The target was a CHAP domain-containing protein from Gammaproteobacteria, possibly a single domain of a longer chain. The site for the binder, a nanobody, spanned a helix and its neighbouring strands and loops.

Target sequence: MTLDEILAIPYQPNGRSQSGADCYGIVRMARVYLFNKPWMPVHGGVEGSDKRALTDAVRAEAPNYREVRPQPGAIACAFRGSLCTHIAIVVDVDGKRMILETDEPGRGGHGPRLVNLRYFEQRFLKVVYYDD

Starting nanobody: EVQLQASGGGLVQPGGSLRLSCAASGISVSRYLMSWYRQAPGKQREVVATIEGYDETNYQDSVEGRFTISRDMAKNTVYLQMNSLKPEDTAVYFCNALTDGIFGVDYWGQGTQVTVSS

In silico complex, binder last:
Amino acid sequence: MTLDEILAIPYQPNGRSQSGADCYGIVRMARVYLFNKPWMPVHGGVEGSDKRALTDAVRAEAPNYREVRPQPGAIACAFRGSLCTHIAIVVDVDGKRMILETDEPGRGGHGPRLVNLRYFEQRFLKVVYYDD
Amino acid sequence: EVQLQASGGGLVQPGGSLRLSCAASGISVSRYLMSWYRQAPGKQREVVATIEGYDETNYQDSVEGRFTISRDMAKNTVYLQMNSLKPEDTAVYFCNALTDGIFGVDYWGQGTQVTVSS
């Protein structure tokens, strides 16, 4: 699966597949297909819009990861206080570091897209990056 | 020609309020990540508030609950309503517009001074 194919996946709450993905699902697929990393846990029932559930999933996975600089393959976690409000993944596009993300369209989200690193960090203000 | 014209700064007492305006021309405020930055003397410029999408907003922790970013699409203008002002809010405030594309093109307005002092 290519980056362009991942960008074509429609947003779907709890989605974990090519037919639909939420913010956790798109990160999970990108780590496997773009970076040859092991599959992350499915965490069924964790929807990206449920910020408490997303935060709990991130905390459960955190011992398996280290905080890193925004390198390709790193998981970007956006925080408001202690609450994780969004996750995304760092990718390299034509020598530039970009963020691959998805969020629910029509509710302040844009579906799957690439944004530059500065755009993402400026939008969310408090971002921490993790990799294994 | 892209211009961002920031205004509304001034001298206020602690606990007072100000409303900053950023009038844009040459771009649409709906198509950019619009932000207010501030810079205090001797400090790095920092993001204070952002607005994007269907008015999704984010705030620096130190101003959340006191500051509100908004926009008026008809006037192509972004606002920062600043309430309960504190001396530590003293800074030059700047309006910024940033694209999401691979090169990250942005535009800056000239700053407007906010001074919170008795």
């Amino acid at each position: 699966m290519t980056l362009d194919e991942i960008l074509a996946i429609p947003y779907q709450p709890n989605g974990r597949s090519q037919s639909g993905a939420d913010c956790y699902g798109i990160v999970r697929m990108a780590r496997v297909y773009l970076f040859n990393k092991p599959w992350m846990p499915v965490h069924g029932g964790v929807e990206g819009s449920d910020k408490r559930a997303l935060t709990d999933a991130v905390r459960a996975e955190a011992p398996n990861y280290r905080e890193v600089r925004p390198q390709p393959g790193a998981i970007a976690c956006a925080f408001r206080g202690s609450l994780c409000t969004h996750i995304a993944i760092v990718v390299d596009v034509d020598g530039k570091r970009m963020i691959l993300e998805t969020d629910e369209p029509g509710r302040g989200g844009h579906g799957p897209r690439l944004v530059n690193l500065r755009y993402f960090e400026q939008r969310f203000l408090k971002v921490v990056y993790y990799d294994d | 020609e892209v211009q961002l014209q920031a205004s509304g700064g001034g001298l206020v007492q602690p606990g007072g309020s100000l409303r900053l305006s950023c009038a844009a021309s040459g771009i649409s405020v709906s198509r950019y990540l619009m932000s207010w930055y501030r810079q205090a003397p001797g400090k790095q410029r920092e993001v204070v508030a952002t607005i994007e999408g269907y008015d999704e907003t984010n705030y620096q922790d130190s101003v959340e609950g006191r500051f509100t970013i908004s926009r008026d699409m008809a006037k192509n203008t972004v606002y920062l309503q600043m309430n309960s002002l504190k001396p530590e809010d003293t800074a030059v405030y700047f309006c910024n517009a940033l694209t999401d594309g691979i090169f990250g093109v942005d535009y800056w307005g000239q700053g407007t001074q906010v001074t919170v002092s008795s």

Numbering runs sequentially along each chain, not by an antibody scheme, and all mutations were in the binder. The target's helix presented R118, Y119, Q122 and R123, with R80, K96, R113 and N116 on nearby strands. Structures and outcomes alike were computed, not measured in an assay.

## Round 1: T57H and N58Y

In CDR2, the T57 backbone hydrogen-bonded to target R80. N58 bonded to target R80 and the R123 backbone, and touched L125. With T57H and N58Y, predicted binding went down sharply. No reliable complex emerged, so crowding by the larger rings was only a possible explanation.

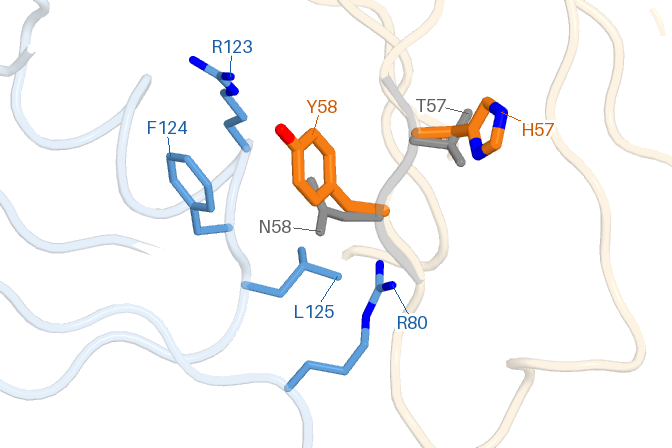
T57H and N58Y laid onto the earlier pose near target R80, R123 and L125, with old side chains gray, new ones orange and target residues blue. These views use one predicted model apiece and draw its polar contacts as dashes; the description keeps to bonds found in a majority of the models.

## Round 2: L33G and N96G

L33 in CDR1 lay against target Y119, Q122 and R123, while N96 in CDR3 hydrogen-bonded to Q122. When it came to L33G and N96G, modelled binding got far worse. The binder could not be placed with confidence. Removing both side chains probably took away support for the helix.

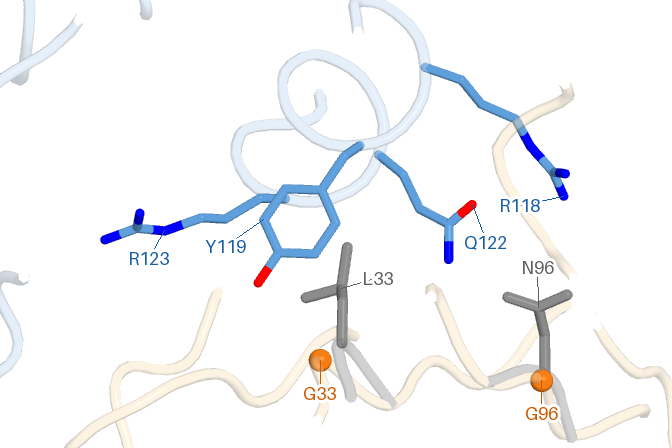
L33G and N96G laid onto the earlier pose beside target Y119, Q122 and R123.

## Round 3: E52D and G104E

E52 in CDR2 formed salt bridges with target R113 and R123 and hydrogen bonds with H110 and Y119. G104 in CDR3 only grazed target N116 and R118. Carrying E52D and G104E, the binder was predicted to bind better than the starting design, and became the running best.

The shorter D52 kept only the R123 bridge, while E104 rested against target N116 and R118. Binder Y54 gained contact with target G109 and H110, though binder E56 lost its R123 bridge. Added contact and negative charge near a basic surface may have helped, but neither mutation was tested alone.

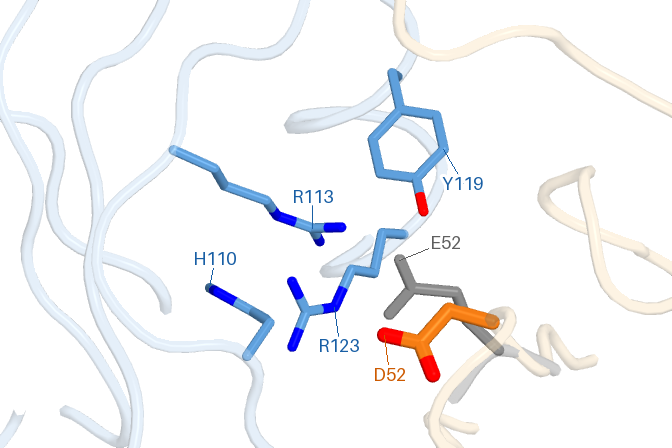
E52D among target H110, R113, Y119 and R123.

## Round 4: N58D and I102Y

N58 now touched target R123 and F124 and bonded to the R123 backbone. I102 in CDR3 lay against target K96 and M98, with a backbone bond to K96. The computed interaction benefited from N58D and I102Y, and both joined the running best.

D58 formed a salt bridge with target R80 and bonded to the L125 backbone. Y102 covered target V93, K96 and M98 and bonded to the D94 backbone, while binder E104 gained a bridge to target K96. Better charge pairing and a broad ring with a polar tip were both plausible contributors.

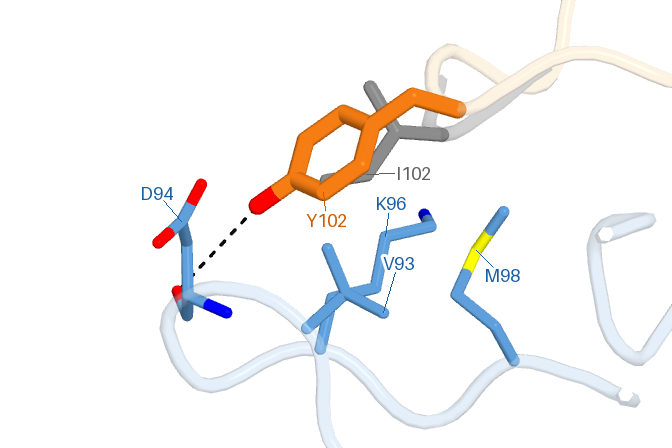
I102Y beside target V93, D94, K96 and M98.

## Round 5: D100P and G101T

In CDR3, D100 bridged to target R113 and touched V115 and Y119. The backbones of D100 and G101 both bonded to target N116. With D100P and G101T, predicted binding stayed put, so neither was kept. P100 gave up the salt bridge, but the packing and N116 bonds survived, suggesting that backbone placement mattered more here than charge.

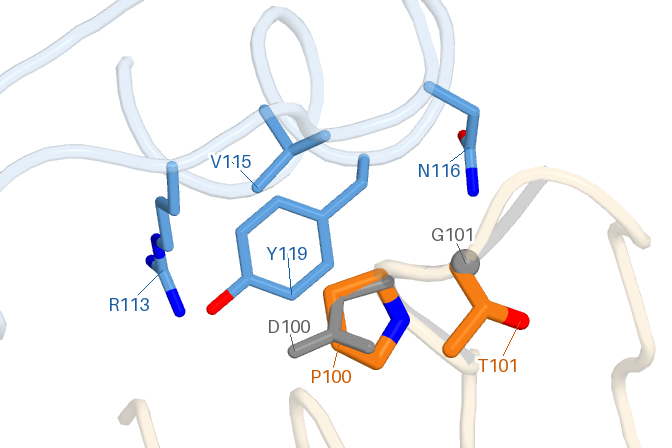
D100P and G101T near target R113, V115, N116 and Y119.

## Round 6: Y54F and D106N

Y54 in CDR2 rested on the target's G108–H110 loop, and D106 in CDR3 bridged to target R118. As for Y54F and D106N, modelled binding stayed about where it was, and the running best stood. F54 kept the loop contacts, while N106 only brushed R118. Neither the hydroxyl nor that salt bridge appeared essential.

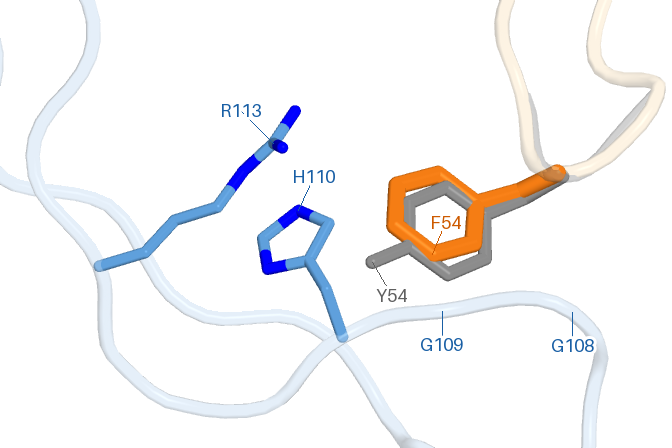
Y54F beside target G108, G109 and H110.

## Round 7: Y54F and G101S

Y54 lay on the target's G108–H110 loop, and G101 bonded through its backbone to target N116. Carrying Y54F and G101S, the binder was expected to bind like the running best, which remained in place. F54 still touched target G108 and H110, and S101 kept the N116 bond. Position 101 seemed to have room for a small side chain.

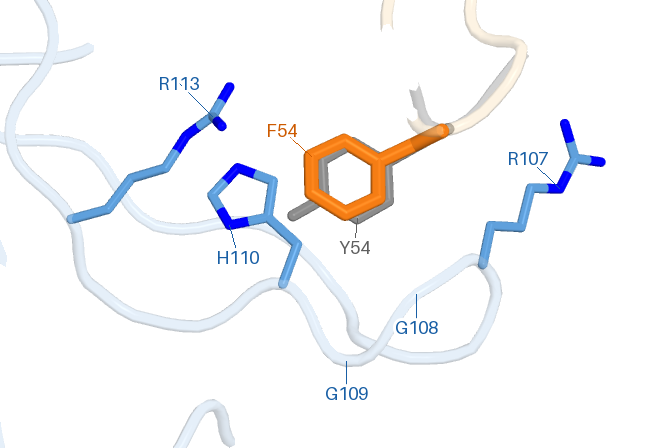
Y54F near target R107, G108, G109 and H110.

## Round 8: D55G and E56R

In CDR2, D55 had no stable target contact, and E56 touched target G108. The computed interaction was essentially unaffected by D55G and E56R, and neither was kept. G55 likewise made no lasting contact. R56 bridged to target D103 and hydrogen-bonded to H110 and the G108 backbone, but sat close to R113 and R123. Repulsion from those arginines may have cancelled the gains.

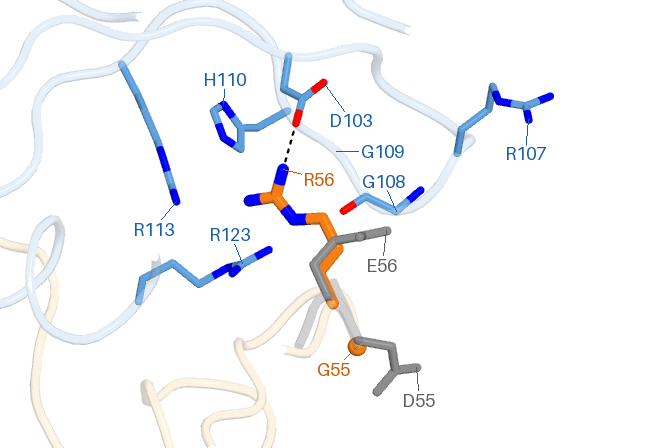
D55G and E56R near target D103, G108, H110, R113 and R123.

## Round 9: N96W and D106E

N96 hydrogen-bonded to target Q122, and D106 paired with target R118. With N96W and D106E, predicted binding went down, and the pair was dropped. E106 kept the salt bridge, but W96 merely leaned on Q122. Binder S35 also lost its bond to Q122, and binder Y37 and L98 lost their packing against it. The bulky indole probably disrupted this polar cluster.

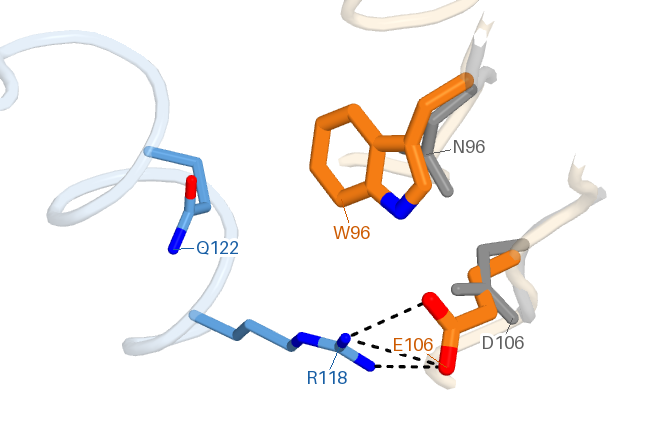
N96W and D106E beside target R118 and Q122.

## Round 10: L33I and T99L

L33 contacted target Y119, Q122 and R123, and the backbone of T99 in CDR3 bonded to target N116. When it came to L33I and T99L, modelled binding got much worse, and both were discarded. I33 touched the same residues, but L99 lost the N116 bond and the binder shifted, pulling its Y54 off target G109 and H110. Either change in shape could have unseated it.

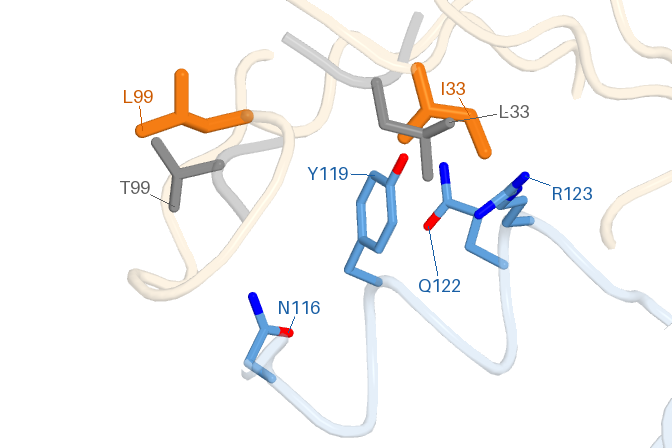
L33I and T99L near target N116, Y119, Q122 and R123.

## Round 11: Y54F and T99S

Y54 sat against the target's G108–H110 loop, and T99 made its backbone bond to target N116. Carrying Y54F and T99S, the binder was predicted to bind like the running best, which was retained. Both sets of contacts persisted. A small polar residue at 99 apparently sufficed to position the backbone.

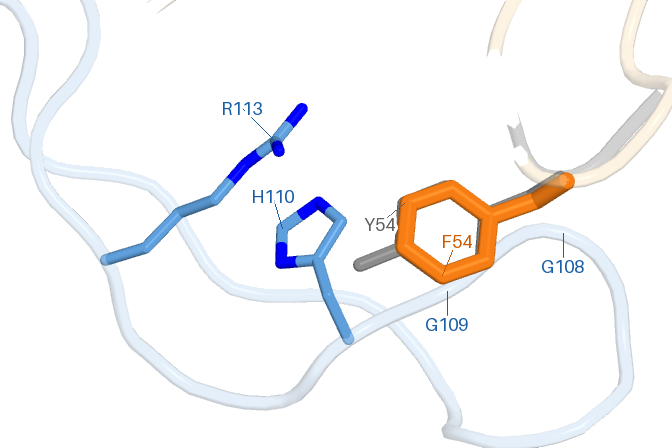
Y54F against target G108, G109 and H110.

## Round 12: S35A and D100E

S35 in CDR1 hydrogen-bonded to target Q122, while D100 contacted target R113, V115, N116 and Y119. The computed interaction suffered with S35A and D100E, so neither was kept. A35 still touched Q122 but could not hydrogen-bond to it. E100 held the R113 bridge and N116 bonding but left V115. Since position 100 had tolerated proline, the missing serine hydroxyl was the likelier cause, though it was not isolated.

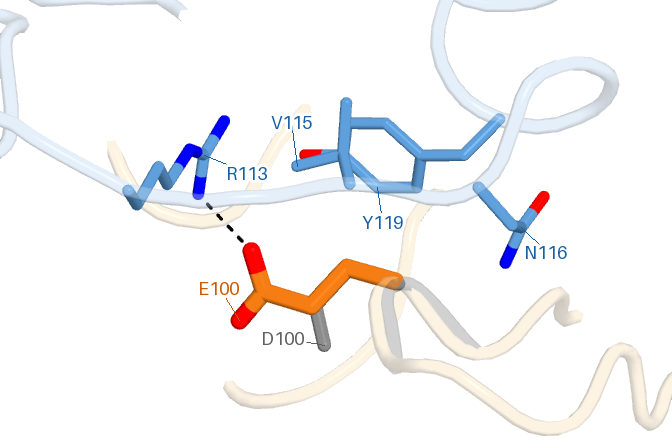
D100E near target R113, V115, N116 and Y119.

## Round 13: L33I and G101S

L33 lay against target Y119, Q122 and R123, and G101 bonded to target N116. With L33I and G101S, predicted binding fell steeply, and the running best stood. S101 kept its bond and added contact with target V115 and Y119. I33 lost Q122, and binder T50 and D52 stopped packing against target R123. G101S had been tolerated in round 7, which pointed to L33I: branching next to the backbone probably fitted this helix poorly.

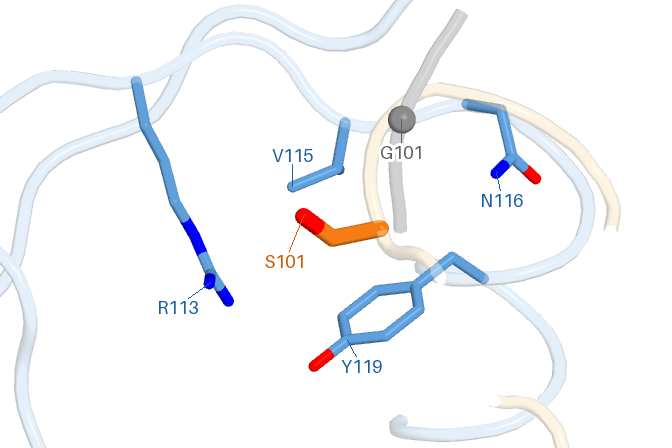
G101S near target R113, V115, N116 and Y119.

## Round 14: D58Q and Y59W

D58 bridged to target R80 and bonded to the L125 backbone, while its CDR2 neighbour Y59 hardly reached L125. As for D58Q and Y59W, modelled binding stayed about level, and neither was adopted. Q58 hydrogen-bonded to target R80 and touched F124 and L125, and W59 lay against R80. These contacts may have compensated for the lost salt bridge.

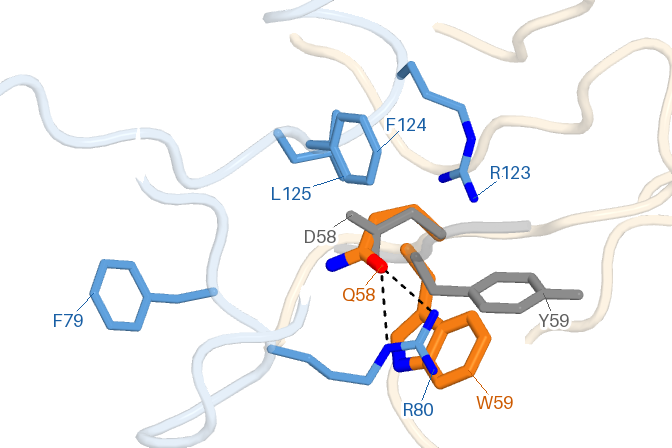
D58Q and Y59W near target R80, F124 and L125.

## Round 15: D58T and E104L

D58 paired with target R80, and E104 paired with target K96 and touched N116. Carrying D58T and E104L, the binder was expected to bind worse than the running best, and was set aside. T58 bonded to target R123 instead, and L104 rested on target N116 and R118. The new contacts apparently did not make up for losing both salt bridges, though each mutation's share was unclear.

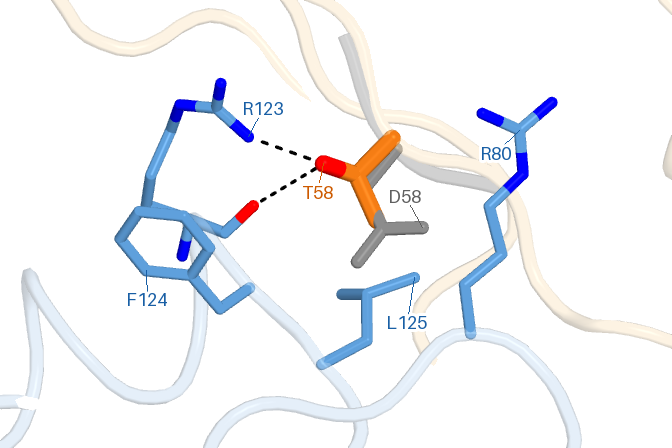
D58T near target R80, R123, F124 and L125.

## Round 16: L98G and G101A

L98 in CDR3 nestled against target R118, Y119 and Q122, and G101 bonded to target N116. The computed interaction suffered badly with L98G and G101A, and the pair was dropped. No dependable binding position was found. Because 101 had accepted serine and threonine, losing the leucine's packing was the more likely cause.

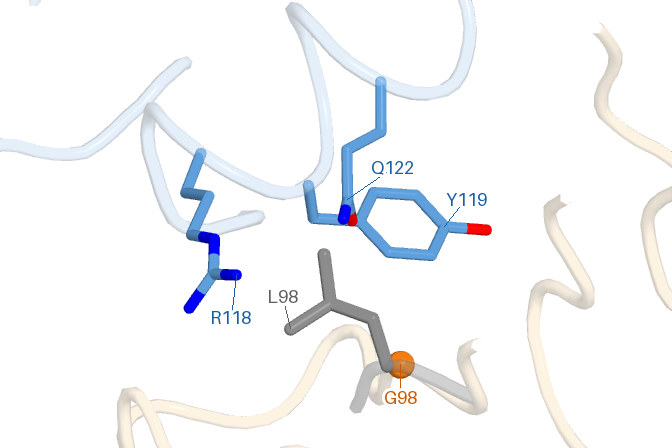
L98G beside target R118, Y119 and Q122.

## Round 17: L33W and Y59F

L33 pressed against target Y119, Q122 and R123, while Y59 only skimmed target L125. With L33W and Y59F, predicted binding went down sharply, and neither was kept. The complex was too uncertain to assign contacts. Position 59 had tolerated tryptophan, so an oversized ring at 33 was the stronger suspect.

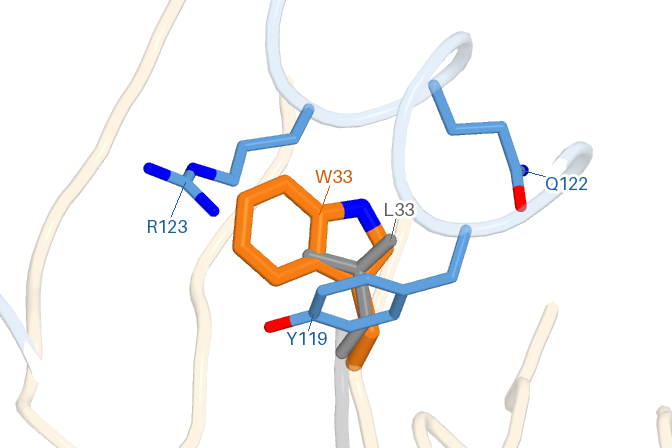
L33W beside target Y119, Q122 and R123.

## The final design

The overall best came from round 4 and carried E52D, N58D, I102Y and G104E. It had a confidently modelled interface and was predicted to bind far better than the start.

Final sequence: EVQLQASGGGLVQPGGSLRLSCAASGISVSRYLMSWYRQAPGKQREVVATIDGYDETDYQDSVEGRFTISRDMAKNTVYLQMNSLKPEDTAVYFCNALTDGYFEVDYWGQGTQVTVSS

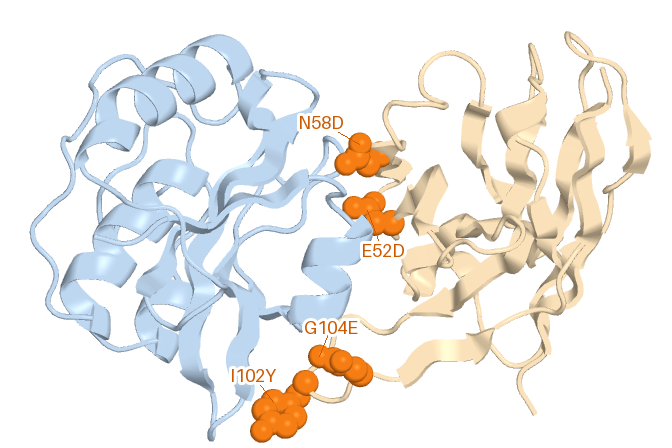
The final complex, with the target pale blue, the binder pale orange and the side chains that differ from the start as orange spheres.

## What this target wants

The predictions favored a close fit around the target's helix: leucines at binder 33 and 98 against Y119 and Q122, and binder S35, Y37 and N96 hydrogen-bonding to Q122. They also favored a CDR3 backbone bonded to target N116, with threonine or serine at binder 99.

Around that core, the best predicted design placed acids at binder 52, 58 and 104 against target R123, R80 and K96, and tyrosine at binder 102 over target V93, K96 and M98. These arrived in pairs, so their individual worth remained uncertain. Binder positions 54, 55, 56, 100, 101 and 106 accepted some changes with no predicted gain.

The predictions argued against glycine, isoleucine or tryptophan at binder 33, glycine at 98, bulk at 96, losing the hydroxyl at 35, and removing the acids at 58 and 104 together.